The site on this target, a bacterial rubrerythrin diiron-binding domain-containing protein, poses a mixed chemical problem. Its helices and loops present aliphatic and aromatic side chains among charged ones, so a binder must cover nonpolar surface while accommodating the polar groups around it. All structures and binding effects described here are computational estimates that experiments would have to confirm.

Target sequence, possibly a single domain of the protein: MTLEEAIKMALEYETKVRDTYVEAAKNASDDTGGRIFKVLGEEEQGHIDYLKNRLDEWQKTGKITTEKLETVVPPKKAIEEGVKKLDQEMSRSDYGSEMEMLRKALELEIETSNFYQRMVDEMGDHGKMFEHFMKIEEGHKAIVQAEIDYLNNTGYFFDFQEFSMESPIE

Starting minibinder, 68 residues: SIEGLSASELLDLAEDVAEDPDASEALMERIFRLAKRRLLDADFEDAKKYIRIMFTIGMAYREARRRQ

Modelled complex:
Amino acid sequence: MTLEEAIKMALEYETKVRDTYVEAAKNASDDTGGRIFKVLGEEEQGHIDYLKNRLDEWQKTGKITTEKLETVVPPKKAIEEGVKKLDQEMSRSDYGSEMEMLRKALELEIETSNFYQRMVDEMGDHGKMFEHFMKIEEGHKAIVQAEIDYLNNTGYFFDFQEFSMESPIE
Amino acid sequence: SIEGLSASELLDLAEDVAEDPDASEALMERIFRLAKRRLLDADFEDAKKYIRIMFTIGMAYREARRRQ
Repeated sequence: MTLEEAIKMALEYETKVRDTYVEAAKNASDDTGGRIFKVLGEEEQGHIDYLKNRLDEWQKTGKITTEKLETVVPPKKAIEEGVKKLDQEMSRSDYGSEMEMLRKALELEIETSNFYQRMVDEMGDHGKMFEHFMKIEEGHKAIVQAEIDYLNNTGYFFDFQEFSMESPIE
Repeated sequence: SIEGLSASELLDLAEDVAEDPDASEALMERIFRLAKRRLLDADFEDAKKYIRIMFTIGMAYREARRRQ
């Protein structure tokens, strides 16, 4: 796979993920969840714009520059712990279109992260750019899973329900 | 009072609190709820910080409770 082909595939993945977050935000039953998905959709748009600029740079010059992207992604340690716990507590229920969109978003984040991992492995020095995106998409996986758990009434990260499961006497 | 902190200052506090083994659960809850409330009306740059605050504090609280 050429670098140009890899960037074009990345744009396809990022576009699908963005569209899923935009749709999830519109269908959110909770204001906090809706806001989070809107922010994630805006972050994916930033990725799309970044990749388009890199593609244009490559096509015109045969060179590519990389820049650090800001992200909502938490530190790697928190991601690994969150993902492990969420996998163990996952449940399967029908909650209408919002849950279906979150599961689709999770699948797309998994596919996108796997694609970036392959590009890291295959693209030599150019793989560094894809490594950064891979880490971002792993963080998005954790955020999406946290919202799935919240809607399943087992979520801990976007509502302090875990703190308030007992009587609020204190 | 944490209510006067900017998004950046609240994020710094949340990261410090998340790494402090003696941090109060009540303080964690106050930071989390403040970030959650501000998230709804924040611009994009501050909203990113508030999401990170909520996730950071939520994970730290779960870890602290898991040890009990």

The starting design, which is the initial running best, meets the target mainly through its second and third helices. Every replacement is made in the binder, on the running best of the moment. Residues belong to the binder unless identified as the target's.

## Design 1

The replacements E29R, K36V and K48R are predicted to hurt binding severely. In the starting design, helix 2 places E29 against target F160 and K36 in a salt bridge with target D159, while K48 on helix 3 touches target V72. The variant reverses one charge and removes another, but it yields no reliable complex in which to locate the fault.

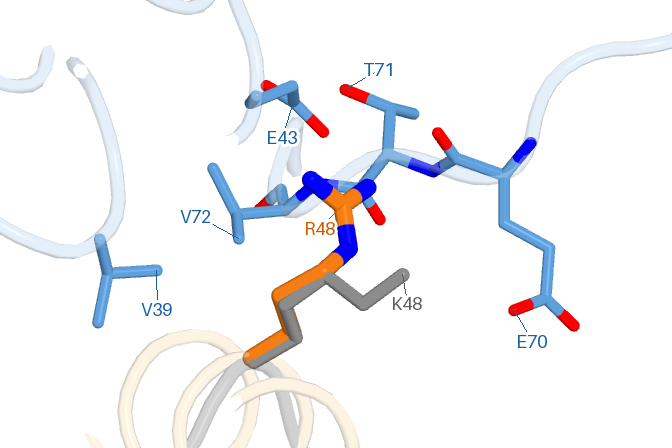
K48R overlaid on the earlier pose near target E43, E70 and V72, with the old side chain gray, the new one orange and target residues blue. Each close-up shows one of several predicted models, with close polar atoms joined by dashes; the text goes by what most predictions agree on, which may be fewer bonds.

## Design 2

K36H with A42E is predicted to be strongly affinity-reducing, and the binder cannot be placed with confidence. Histidine is shorter than lysine and mostly uncharged, so it is unlikely to keep the salt bridge to target D159. A42E adds bulk and charge to a loop residue that makes a backbone hydrogen bond to target R35. Either could be responsible.

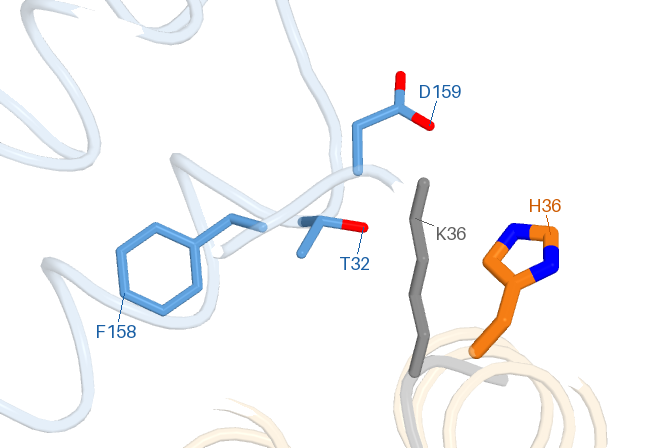
K36H overlaid on the earlier pose, with target T32, F158 and D159.

## Design 3

With K36R, K48Q and M59F, binding is expected to increase greatly over the running best. M59 on helix 3 touches target A78 and F157, and the phenylalanine extends that contact to target P74, I79 and V83, a nonpolar patch suited to a broad ring. Whereas K48 only rests on target V72, Q48 also hydrogen-bonds to target E43 and the backbone of target E70.

R36 stays against target T32 without the salt bridge to D159, and F55, Y61 and R62 give up some packing. The new contacts at 48 and 59 plausibly outweigh these losses, although their shares cannot be separated. All three replacements are carried forward.

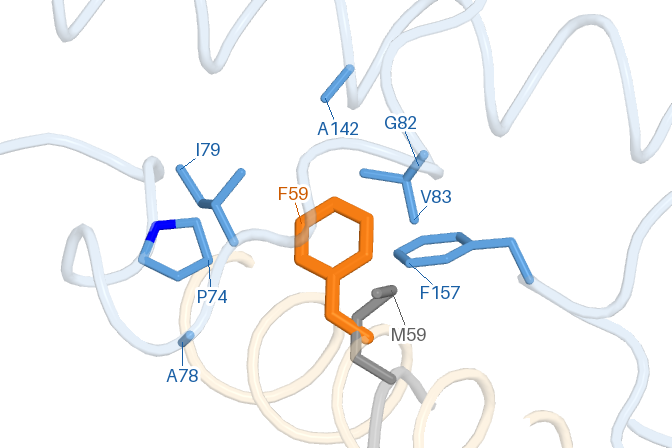
M59F among target P74, A78, I79, V83 and F157.

## Design 4

The computed reading of L40W, F55M and F59A is a large loss in affinity, with no dependable pose. In the running best, F55 lies against target P74, I143, F157 and F158, adjoining the patch covered by F59. Removing both rings probably leaves this surface poorly filled, though tryptophan may also be too large where L40 meets target D31.

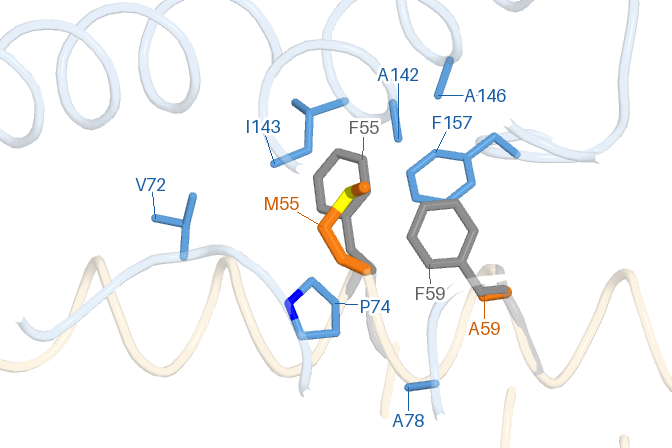
F55M and F59A overlaid on the earlier pose, with target P74, A78, I143 and F157.

## Design 5

If E15Q, I51K and R62A were made, predicted binding would be badly compromised. No credible complex emerges. E15 on helix 1 and R62 on helix 3 only graze the target, whereas I51 sits among target I36, V39 and V72. A charge in that hydrocarbon setting is the likeliest cause, though it is not tested alone.

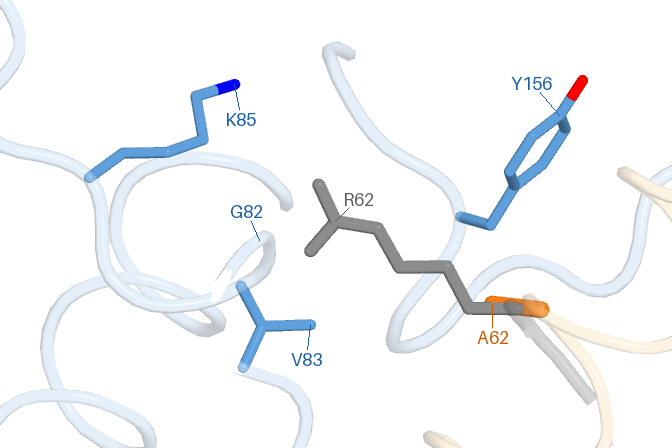
R62A overlaid on the earlier pose, near target G82, K85 and Y156.

## Design 6

When R33Q, R36K and Q48K are applied, the modelled association weakens sharply. K48 retains contact with target V72 but lacks the glutamine's hydrogen bonds. K36 touches target T32 without recovering its salt bridge, Q33 leaves target I169, and F59 loses target V83. The result is consistent with Q48 contributing to the earlier gain, but does not isolate it.

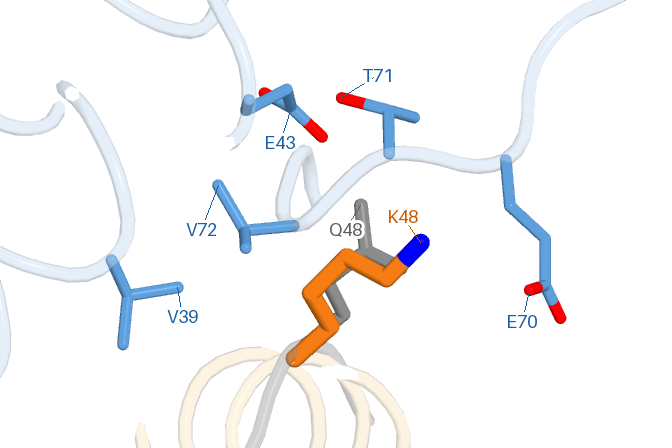
Q48K beside target E43, E70 and V72.

## Design 7

E29M together with R52V is predicted to harm binding greatly, leaving the binder's placement uncertain. In the running best, E29 lies on target F160 and R52, on helix 3, on target V72. Both new side chains are nonpolar, like those partners, so matching hydrophobicity appears insufficient. The contacts do not explain the loss.

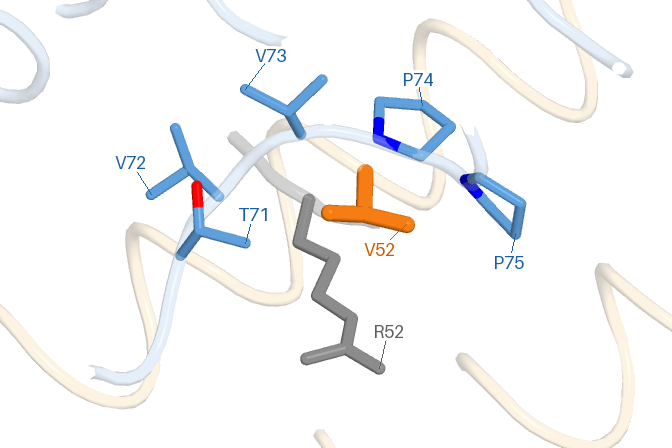
R52V near target V72, V73 and P74.

## Design 8

The pair I51V and M54Y is computed to be affinity-enhancing. V51 is smaller than isoleucine yet still touches target I36, V39 and V72. One helical turn away, M54 reaches only target F158, while Y54 also covers target T32 and I36. Elsewhere, E15 gains contact with target P75, F55 with target I36 and R62 with target F157.

The tyrosine ring plausibly fills more of the nonpolar surface, and valine may make room for it, but neither is tested separately. Both replacements join the running best.

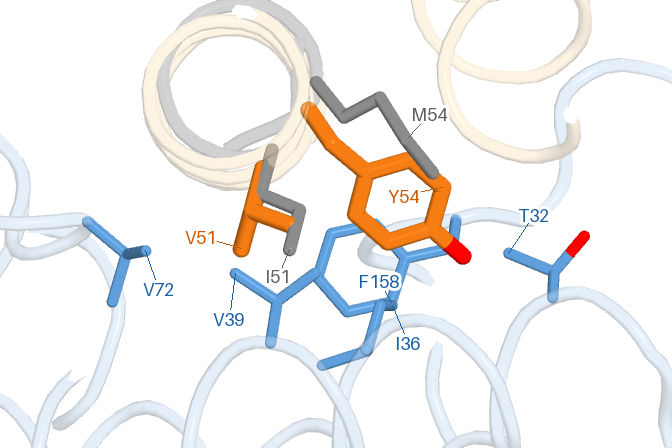
I51V and M54Y with target T32, I36, V39, V72 and F158.

## Design 9

With R52M and G58V, binding is expected to fall far below the running best, and no trustworthy pose results. R52 lies along target V72 and V73, while G58 on helix 3 just brushes target F157 and F158. A branched side chain at 58 could crowd those rings. However, this design also shares the loss of R52 with design 7.

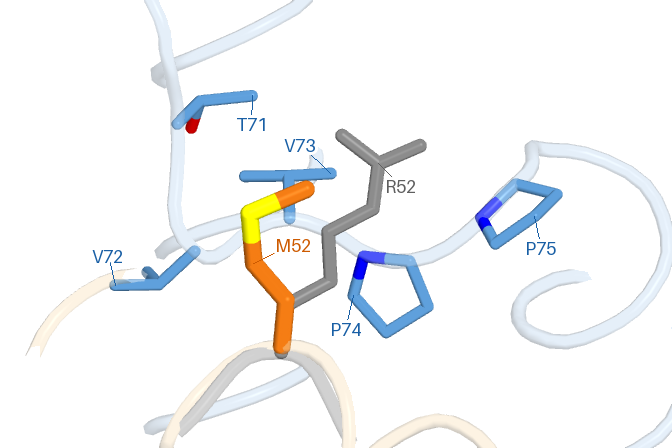
R52M overlaid on the earlier pose, along target T71 to P75.

## Design 10

T56V and R62Y give a large predicted loss in affinity. On helix 3, V56 packs against target P74, which threonine only skims. Y62, however, loses the arginine's contact with target F157 and merely grazes target K85. E15 and E29 also lose their packing on target P75 and F160, so the local gain apparently fails to offset losses elsewhere.

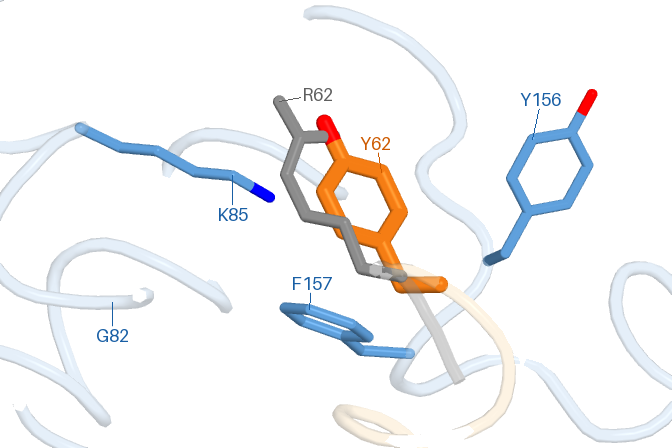
R62Y near target G82, K85, Y156 and F157.

## Design 11

Making F55I, F59L and R62Q would, by prediction, impair binding heavily. I55 keeps target P74 and I143 but loses I36 and F158. L59 keeps target I79, G82 and F157 but loses P74, A78, V83 and A146. Q62 has no persistent contact, and the binder shifts on the target. The aliphatic side chains seem too small to span the surface that the rings cover.

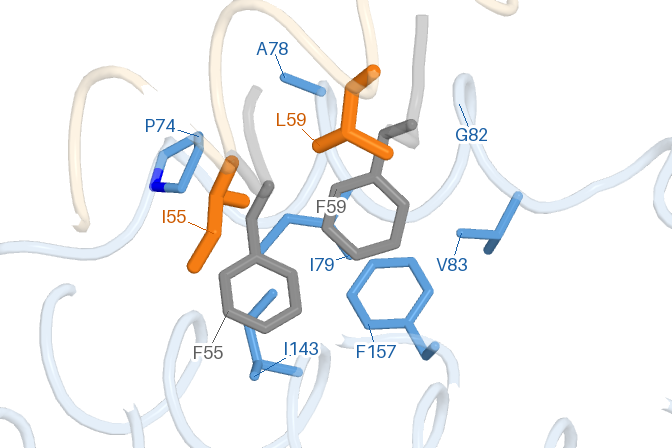
F55I and F59L with target P74, A78, I79, V83, I143 and F157.

## Design 12

Under R36K and Q48R, the modelled association weakens. K36 restores the salt bridge to target D159 and R48 forms one with target E70, but the glutamine's hydrogen bonds disappear. F44 also loses target E43, and F59 loses target F157. Exposed ion pairs must compete with water, which may explain why they do not compensate.

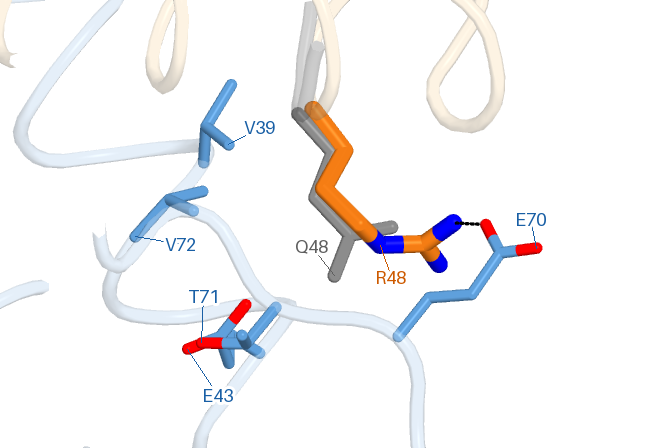
Q48R beside target E43, E70, T71 and V72.

## Design 13

E19D, L39F and A47S are predicted to hurt binding considerably, with no well-defined complex. E19 on helix 1 makes no lasting contact, and A47 on helix 3 lightly touches target R35 and V39. L39 on helix 2 both packs against target R35 and makes a backbone hydrogen bond to it. A rigid ring might disturb that arrangement, but the cause is unresolved.

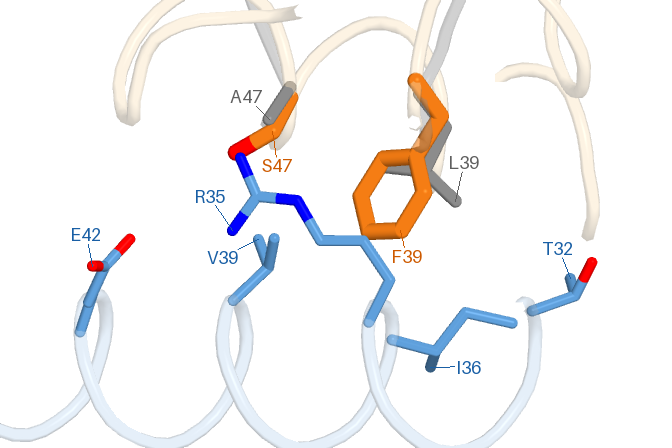
L39F and A47S overlaid on the earlier pose, near target R35, I36 and V39.

## Design 14

The set E29D, R52H and Y61Q is computed to be strongly affinity-reducing. E29 and Y61, the latter on helix 3, both lie against target F160 in the running best. Their replacements leave it for target Q161, which D29 brushes and Q61 hydrogen-bonds. H52 adds contact with target P74, but the pose moves and F59 loses target V83 and F157. The new contacts may come at the expense of nonpolar packing.

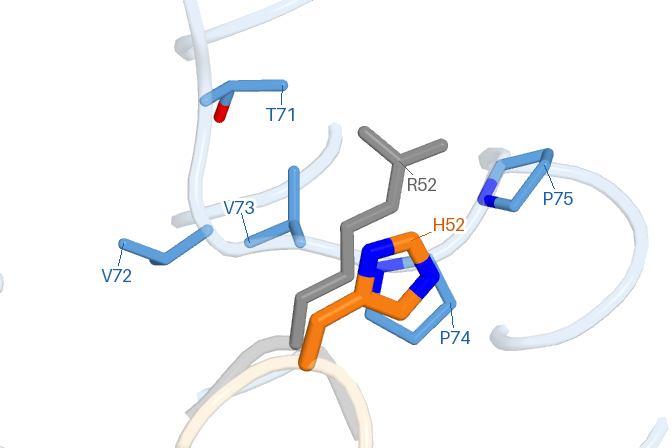
R52H along target V72, V73 and P74.

## Design 15

Once L39M, F55I and F59E are introduced, binding is expected to decrease steeply, and the binder finds no convincing position. Methionine is a conservative substitute beside target R35. The other replacements remove both phenylalanine rings and direct a carboxylate toward target I79, V83 and F157, where shedding its water would probably be costly.

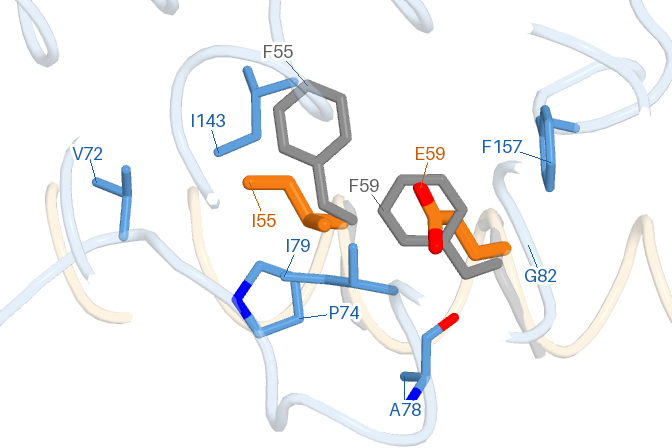
F55I and F59E overlaid on the earlier pose, with target P74, I79, I143 and F157.

## Design 16

For E29G, A42G and I57L, the estimate is a large loss in affinity, without a reliable pose. E29G removes the side chain lying on target F160, which I57 on helix 3 only skims. Glycine can still make the backbone bond from position 42 to target R35, but glycines may loosen both that loop and helix 2. The contacts cannot settle the cause.

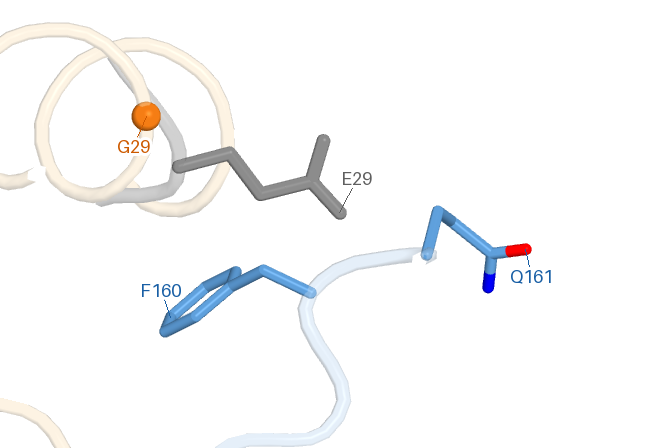
E29G overlaid on the earlier pose, near target F160 and Q161.

## Design 17

With E29D, L39M and R62K made, predicted binding is essentially unchanged. M39 preserves the backbone bond and packing with target R35 and adds target I36. K62 retains target F157, while D29 trades target F160 for F163. These conservative replacements are not carried forward, but their tolerance suggests that the losses in designs 14 and 15 stem mainly from the other replacements made there.

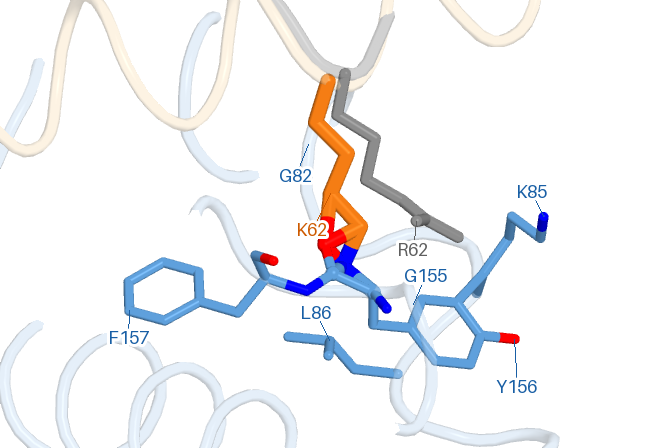
R62K near target K85, Y156 and F157.

## Design 18

When E15Y and Q48E are applied, the modelled association weakens drastically and the pose becomes uncertain. Glutamate has nearly the shape of glutamine but cannot donate its hydrogen bonds, and it brings negative charge close to target E43 and E70. Repulsion is a plausible cause, although the larger side chain at 15, beside target P75, may contribute.

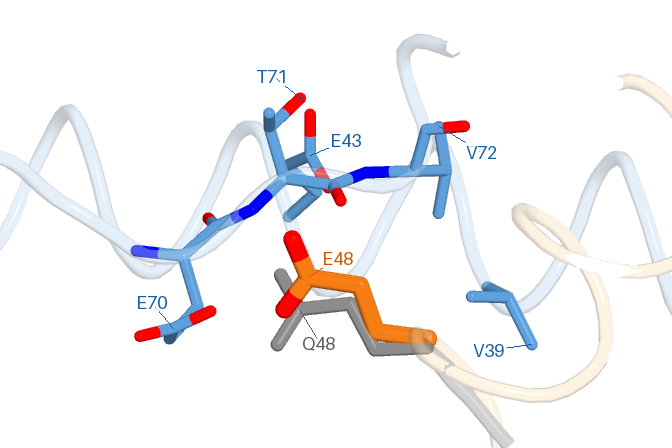
Q48E overlaid on the earlier pose, beside target E43, E70 and V72.

## The best design

Design 8 is the best overall, carrying K36R, K48Q, I51V, M54Y and M59F. It has a confidently modelled interface and is predicted to bind far better than the starting design.

Final sequence: SIEGLSASELLDLAEDVAEDPDASEALMERIFRLARRRLLDADFEDAQKYVRIYFTIGFAYREARRRQ

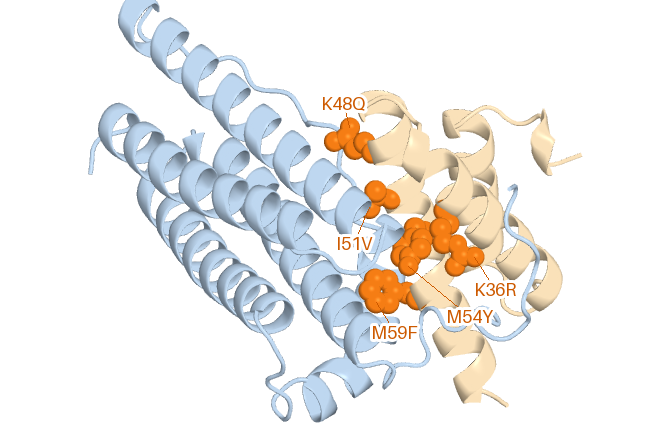
The final complex, with the target pale blue, the binder pale orange and the side chains that differ from the start shown as orange spheres.

## What the target asks of a binder

The predictions favor broad nonpolar coverage from helix 3, though every preference is inferred from combined replacements. Aromatic rings suit position 59, over target P74, I79, V83 and F157, position 55, against target I143 and F158, and position 54, against target T32 and I36. Position 51 suits a compact aliphatic side chain, and position 48 a neutral amide that can hydrogen-bond to target E43 and the E70 backbone.

Around this core, the favored designs keep F32 and Y61 on target F160, F44 on target V39, R52 along target V72 and V73, and the backbone bonds from 39 and 42 to target R35. Leucine or methionine serves at 39, an acidic residue at 29 and a long basic one at 62.

The predictions disfavor smaller side chains at 55 and 59, charge at 48, 51 or 59, and possibly added bulk at 58. They give no support to pursuing salt bridges, such as that to target D159, at the cost of packing and well-placed hydrogen bonds.